# Reviewing a minibinder against a probable zinc-binding protein

A phenylalanine on a loop marks this site on a probable zinc-binding domain-containing protein from Verrucomicrobiae. A tryptophan and a tyrosine join it in an aromatic patch, near a helix lined with arginines.

Target sequence: MDIFGDTDPKKMPPGFFFRALGLDYSTAVRANPALQNYTVAPRHWYLDARFRCAACPADFVWSAQEQRAWFEDYGFYVDSRPTLCPRCRADRRNARRLRREYDASVTLARSSGNTEQKVRIVQIVDELESC

Starting minibinder, 78 residues: SARELKEELIEALEDNDPDFPEFYREYMEFLKEEAKSNPELRELVKKYMEKIKSTKDEEEMKKIVKEMADEVARLILQ

Modelled complex:
Amino acid sequence: MDIFGDTDPKKMPPGFFFRALGLDYSTAVRANPALQNYTVAPRHWYLDARFRCAACPADFVWSAQEQRAWFEDYGFYVDSRPTLCPRCRADRRNARRLRREYDASVTLARSSGNTEQKVRIVQIVDELESC
Amino acid sequence: SARELKEELIEALEDNDPDFPEFYREYMEFLKEEAKSNPELRELVKKYMEKIKSTKDEEEMKKIVKEMADEVARLILQ
Repeated sequence: MDIFGDTDPKKMPPGFFFRALGLDYSTAVRANPALQNYTVAPRHWYLDARFRCAACPADFVWSAQEQRAWFEDYGFYVDSRPTLCPRCRADRRNARRLRREYDASVTLARSSGNTEQKVRIVQIVDELESC
Repeated sequence: SARELKEELIEALEDNDPDFPEFYREYMEFLKEEAKSNPELRELVKKYMEKIKSTKDEEEMKKIVKEMADEVARLILQ
């Protein structure tokens, strides 16, 4: 059996690989459909795939090994893929963390009302606005 | 801290964040270290690792991870 076996990824339509901007066939990892969460069609190969971030002009790569973990270890549905680059994902997580701290701080400041609590709330709002 | 690890994990899970596997590994490594001196935690971790491994459904996987995080918090974050 050749390196790609029965399903040569070079012959598959682009939609099979999320219509990625670029694919690296040297990174090919044979998938195990028995471990995948799919309805109609499983994935047979994972390849490093390049995408454009939905929130900024950066490109990013979703590696074959990341795809294998995603689909086979954690059971995410086979149509799912990332839409944001790592920086934009980190920024979104930080903004949500700050929002949680804000909500907790407002509750505490309402019940105690001290100046330090109110100063922290202003700091959090400033950080959220600069994101 | 254990609270911060839980929050990052659940956020990544609910967002379908591609970094979720890294957060899950970090959380599980933390729990395995804590479990060395806590047999109740060790059994709880074993139970949930088996449940997660046996599911192929995304929504069920998410439910199981959230349940594990809540059970761990009750046990070690009193």

All structures and binding effects here are computed, not measured. Each step makes substitutions in the working design, the best binder so far, and they carry forward only if predicted binding improves.

## 1. Positions 15 and 19

With D to W at position 15 and D to E at position 19, the complex is likely looser. The original aspartates form salt bridges with target R96, R89 and R93. The variant has no reliable pose, but removing one charge and displacing another may disrupt these pairings.

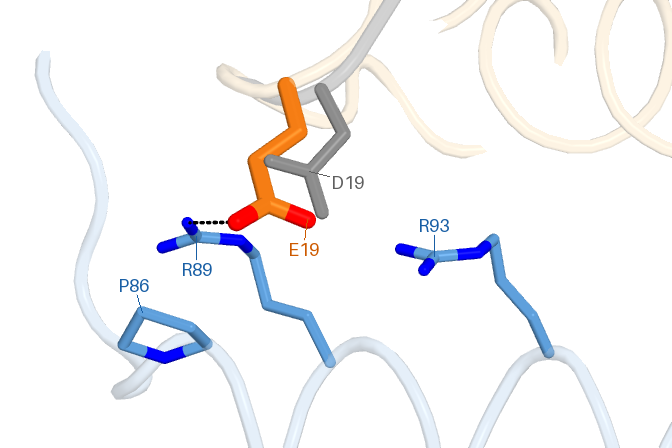
D to E at position 19 near target R89 and R93, with the old side chain gray, the new one orange and target residues blue. In every panel, a dashed line is a polar contact in that particular model; a bond that most other predictions lack is treated as absent in the text.

## 2. Positions 16 and 58

If N to W at position 16 and E to G at position 58 are introduced, the prediction is weaker binding. Both original residues touch target F76, and binder E58 hydrogen-bonds to the backbone of target Y77. Glycine has no side chain to do either, though the variant's placement is uncertain.

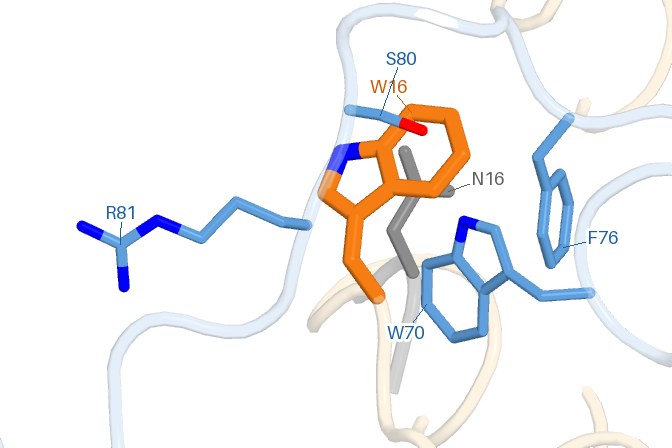
N to W at position 16 near target W70, F76 and R81.

## 3. Positions 20 and 21

In silico, F to V at position 20 and P to A at position 21 should lower affinity. Together, binder F20 and P21 cover target W70, Y74 and F76. No dependable pose emerges, and smaller side chains plausibly leave these rings underpacked.

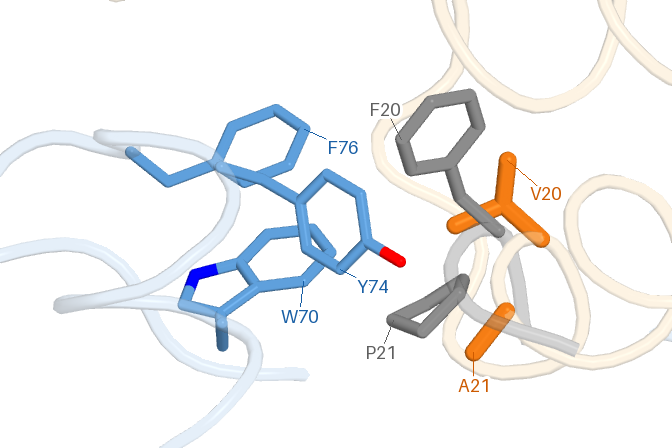
F to V at position 20 and P to A at position 21, overlaid on the earlier pose near target W70, Y74 and F76.

## 4. Positions 11, 14 and 21

Following E to W at position 11, E to Q at position 14 and P to Y at position 21, modelled binding is impaired. Binder E11 pairs with target R96 and R100, binder P21 meets the aromatic patch, and binder E14 has no stable partner. The new contacts are unresolved, so no single substitution can be blamed.

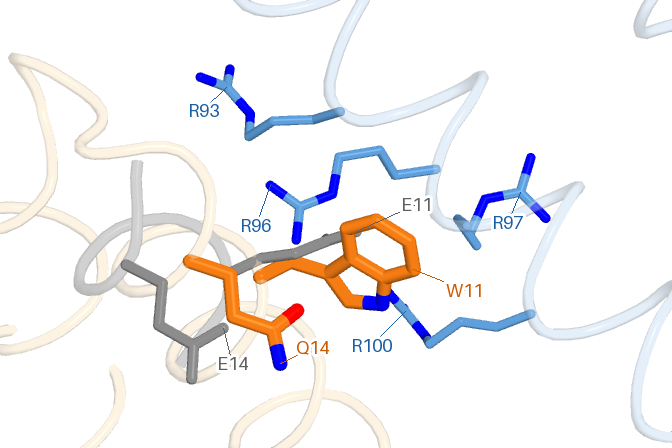
E to W at position 11 and E to Q at position 14, overlaid on the earlier pose near target R96 and R100.

## 5. Positions 24 and 56

With Y to F at position 24 and K to D at position 56, the binder is expected to hold the target less firmly. Binder Y24 rests against target Y74, while binder K56 hydrogen-bonds to the backbone of target A34. Aspartate cannot donate that bond, a possible cause that the uncertain pose cannot confirm.

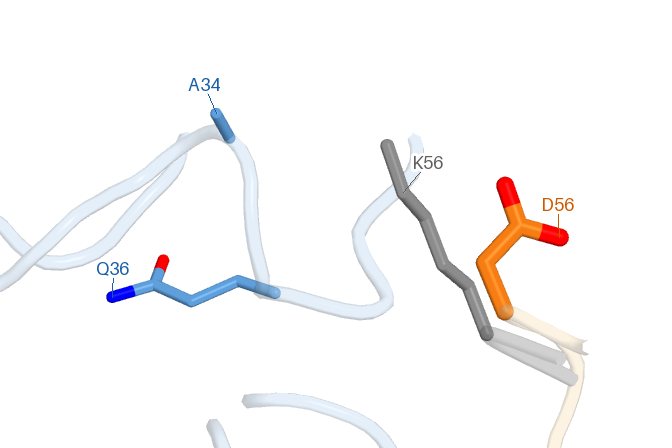
K to D at position 56 near target A34 and Q36.

## 6. Positions 11 and 56

The pairing of E to R at position 11 and K to Y at position 56 is predicted to underperform the working design. The variant cannot be placed reliably. It replaces the hydrogen-bonding lysine and puts a positive charge where an acid pairs with target R96 and R100, which may cause repulsion.

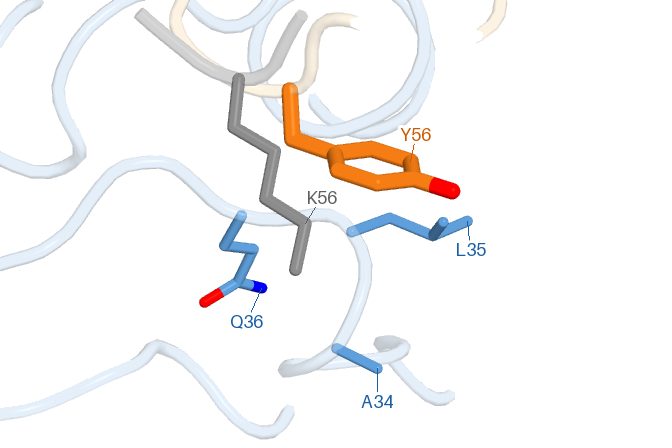
K to Y at position 56, overlaid on the earlier pose near target A34, L35 and Q36.

## 7. Positions 6, 56 and 58

With K to Y at position 6, K to R at position 56 and E to R at position 58, the complex is likely tighter. All three enter the working design.

Binder R56 trades the bond to target A34 for one to the backbone of target L35, and its own backbone bonds to target N37. Binder R58 stays against target F76 without the bond to Y77, while binder Y6 makes no lasting contact.

Elsewhere, binder L13 meets target F76, binder N16 moves to target R81, and salt bridges to target R89 and R96 lapse. The new backbone bonds and packing may outweigh these losses.

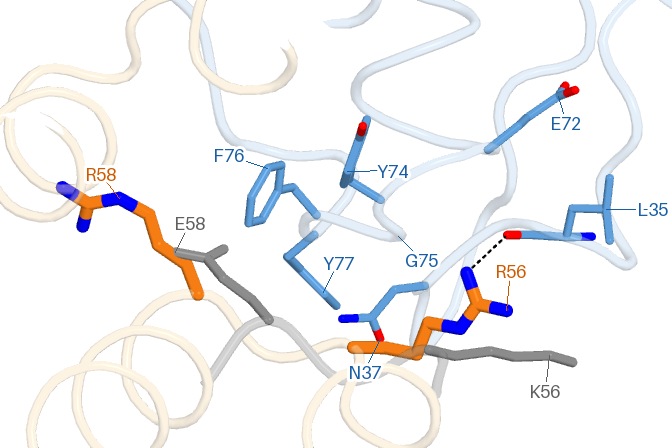
K to R at position 56 and E to R at position 58 near target L35, N37 and F76.

## 8. Positions 8 and 11

If E to D at position 8 and E to W at position 11 are introduced, predicted binding improves, and both are kept. Where binder E8 only grazes target R100, the aspartate forms salt bridges with target R93 and R97. Binder W11 gives up a salt bridge to target R100 but lies against R93, R96 and R97 on the same target helix.

A broad aromatic ring suits arginine's flat, charged group. The same tryptophan appears in the losing variant of step 4, so its context evidently matters.

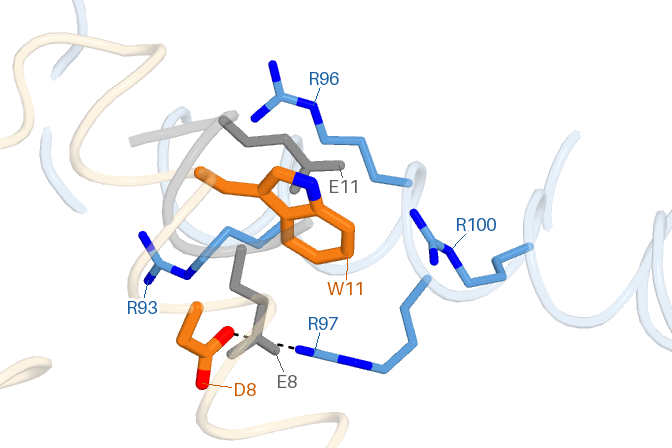
E to D at position 8 and E to W at position 11 near target R93, R96 and R97.

## 9. Positions 13, 16 and 58

In silico, L to I at position 13, N to Y at position 16 and R to Y at position 58 should sharply lower affinity. Binder L13 and R58 touch target F76, while binder N16 fits against target W70 and bonds to the backbone of target R81. Tyrosine may be too large at position 16, although no trustworthy pose shows this.

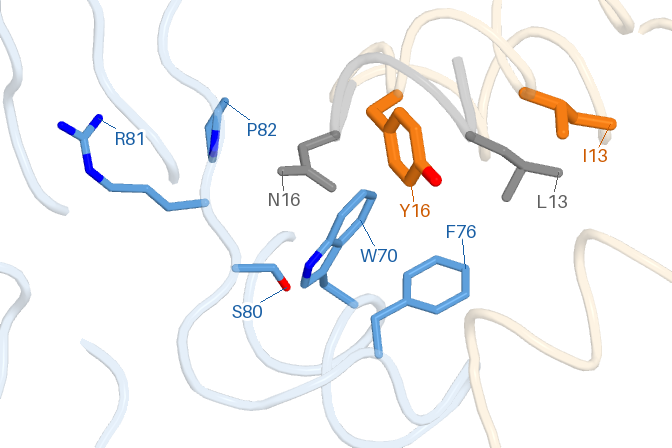
L to I at position 13 and N to Y at position 16, overlaid on the earlier pose near target W70, F76 and R81.

## 10. Positions 16 and 56

Following N to Y at position 16 and R to S at position 56, modelled binding is greatly impaired and the pose is unclear. By now, binder R56 bonds to the target backbone at L35, E72 and D73. Serine is probably too short to span these, and the asparagine's bond is at risk too.

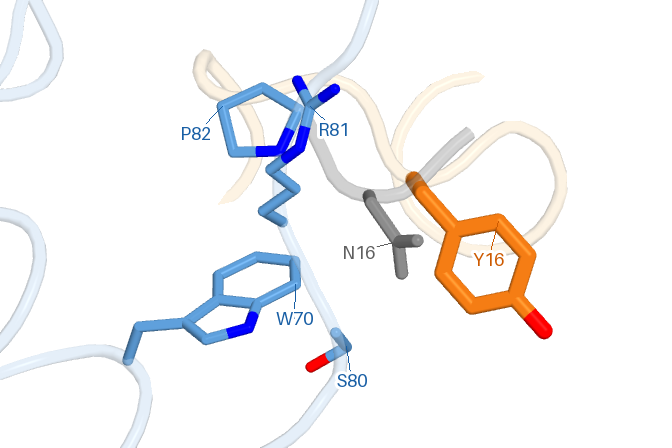
N to Y at position 16, overlaid on the earlier pose near target W70 and R81.

## 11. Positions 24 and 71

With Y to M at position 24 and E to K at position 71, the binder is expected to hold the target more firmly, and both carry forward. Position 24 only brushes target Y74 before and after, and position 71 has no stable partner. Binder R58 gains packing against target W70, but the substituted residues' own contacts do not explain the improvement.

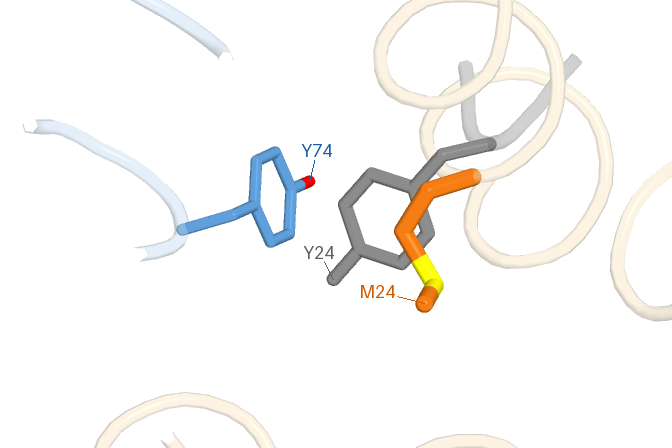
Y to M at position 24 near target Y74.

## 12. Positions 12 and 15

The pairing of A to L at position 12 and D to E at position 15 is predicted to fall far behind the working design. Binder L12 reaches target R93, but position 15 loses its salt bridge to target R96 and its packing on target R92, keeping only the charge pairing with the latter. Binder E4 also leaves target R97, suggesting that the longer side chains disturb the first helix's fit.

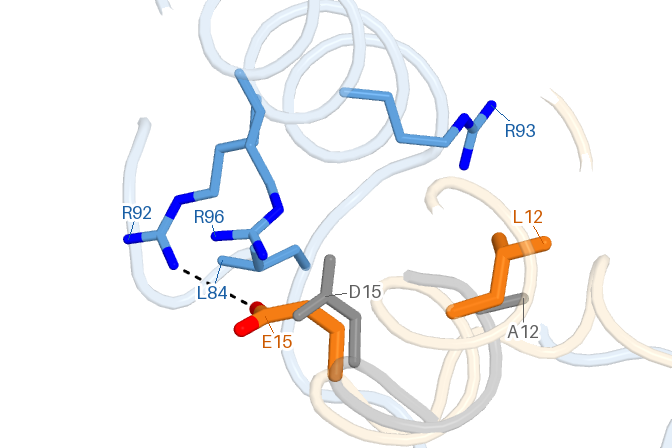
A to L at position 12 and D to E at position 15 near target R92, R93 and R96.

## 13. Positions 8 and 20

With D to E at position 8 and F to L at position 20, the complex is likely much looser. Both gain contacts, the glutamate with target R93 and the leucine with target W70. However, binder E4 and E7 lose their hold on target R97, which may cost more.

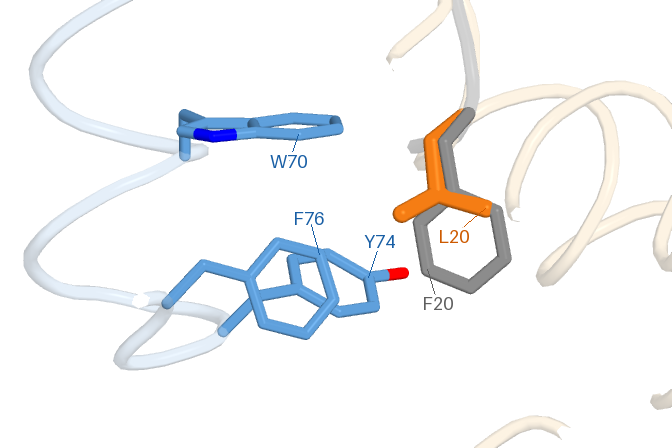
F to L at position 20 near target W70, Y74 and F76.

## 14. Positions 16 and 58

If N to W at position 16 and R to I at position 58 are introduced, the prediction is far weaker binding, without a settled pose. Both original residues touch target W70. Tryptophan may crowd the space beside target R81, and isoleucine may lack the reach to cover target W70 and F76.

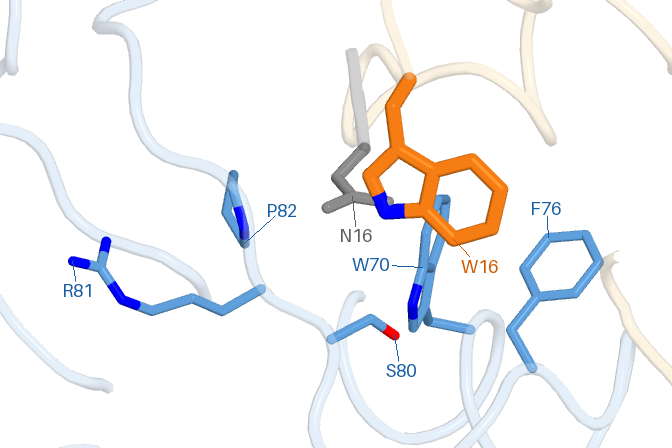
N to W at position 16, overlaid on the earlier pose near target W70, F76 and R81.

## 15. Positions 14 and 23

In silico, E to N at position 14 and F to I at position 23 should greatly lower affinity. Position 14 loses the salt bridge it now makes with target R96. The isoleucine scarcely reaches target R93, which the phenylalanine lies against, and binder W11 leaves that arginine too. New contacts there from binder D8 and D19 apparently do not compensate.

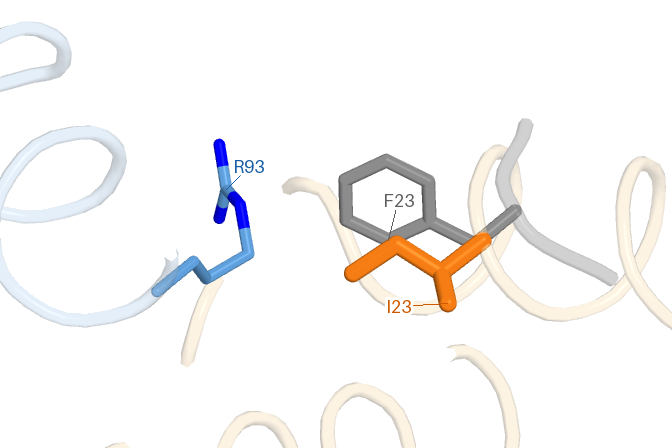
F to I at position 23 near target R93.

## 16. Positions 16 and 20

Following N to I at position 16 and F to Y at position 20, modelled binding is severely impaired. Isoleucine's side chain cannot bond to the backbone of target R81, and tyrosine's hydroxyl may fit poorly against target Y74 and F76. Without a reliable pose, both explanations are tentative.

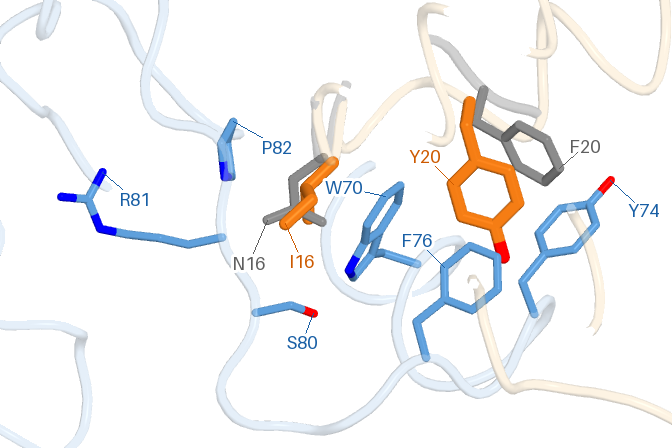
N to I at position 16 and F to Y at position 20, overlaid on the earlier pose near target Y74, F76 and R81.

## 17. Positions 20 and 58

With F to A at position 20 and R to Y at position 58, the binder is expected to hold the target far less firmly. Both positions lose the aromatic patch, the binder shifts, and its L13 leaves target F76. This suggests that the patch helps orient the whole binder.

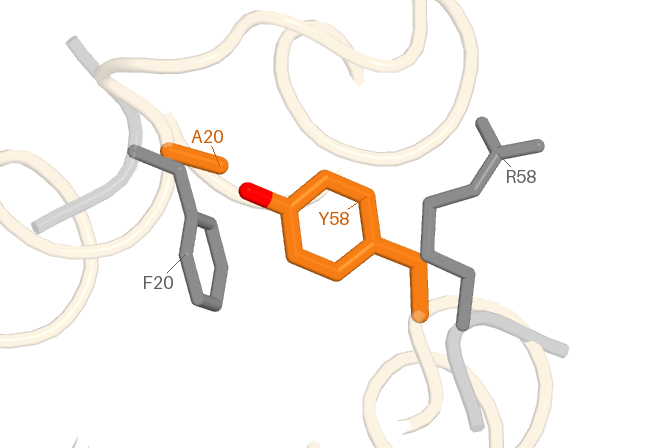
F to A at position 20 and R to Y at position 58, with the old binder overlaid on the new pose and no target residue close enough to draw.

## What this target wants

The best design comes from step 11 and also carries the substitutions of steps 7 and 8. It has a confidently modelled interface and is predicted to bind far better than the start.

Final sequence: SARELYEDLIWALEDNDPDFPEFMREYMEFLKEEAKSNPELRELVKKYMEKIKSTRDREEMKKIVKEMADKVARLILQ

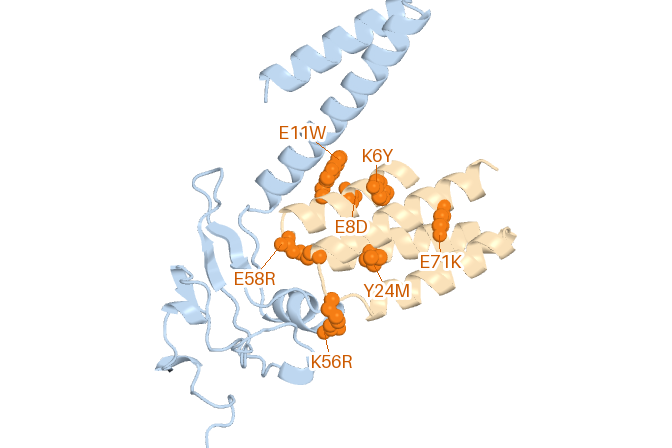
The final complex, with the target pale blue, the binder pale orange and side chains that differ from the start as orange spheres.

Along the target's arginine-rich helix, the predictions favor acids mixed with aromatic rings: binder E7, D8, E14, D15, D17 and D19 for salt bridges, and W11 and F23 for packing. Over the aromatic patch, they favor nonpolar contact from binder L13, F20, P21 and M61, joined by the long side chain of R58. For hydrogen bonds to the target backbone, they favor a compact amide at position 16 and a far-reaching arginine at position 56.

The predictions argue against bulky or hydrophobic residues at position 16, replacing binder F20 or R58, shortening position 56, and enlarging binder D8 or D15. Every step combines substitutions, so each of these preferences is inferred rather than isolated.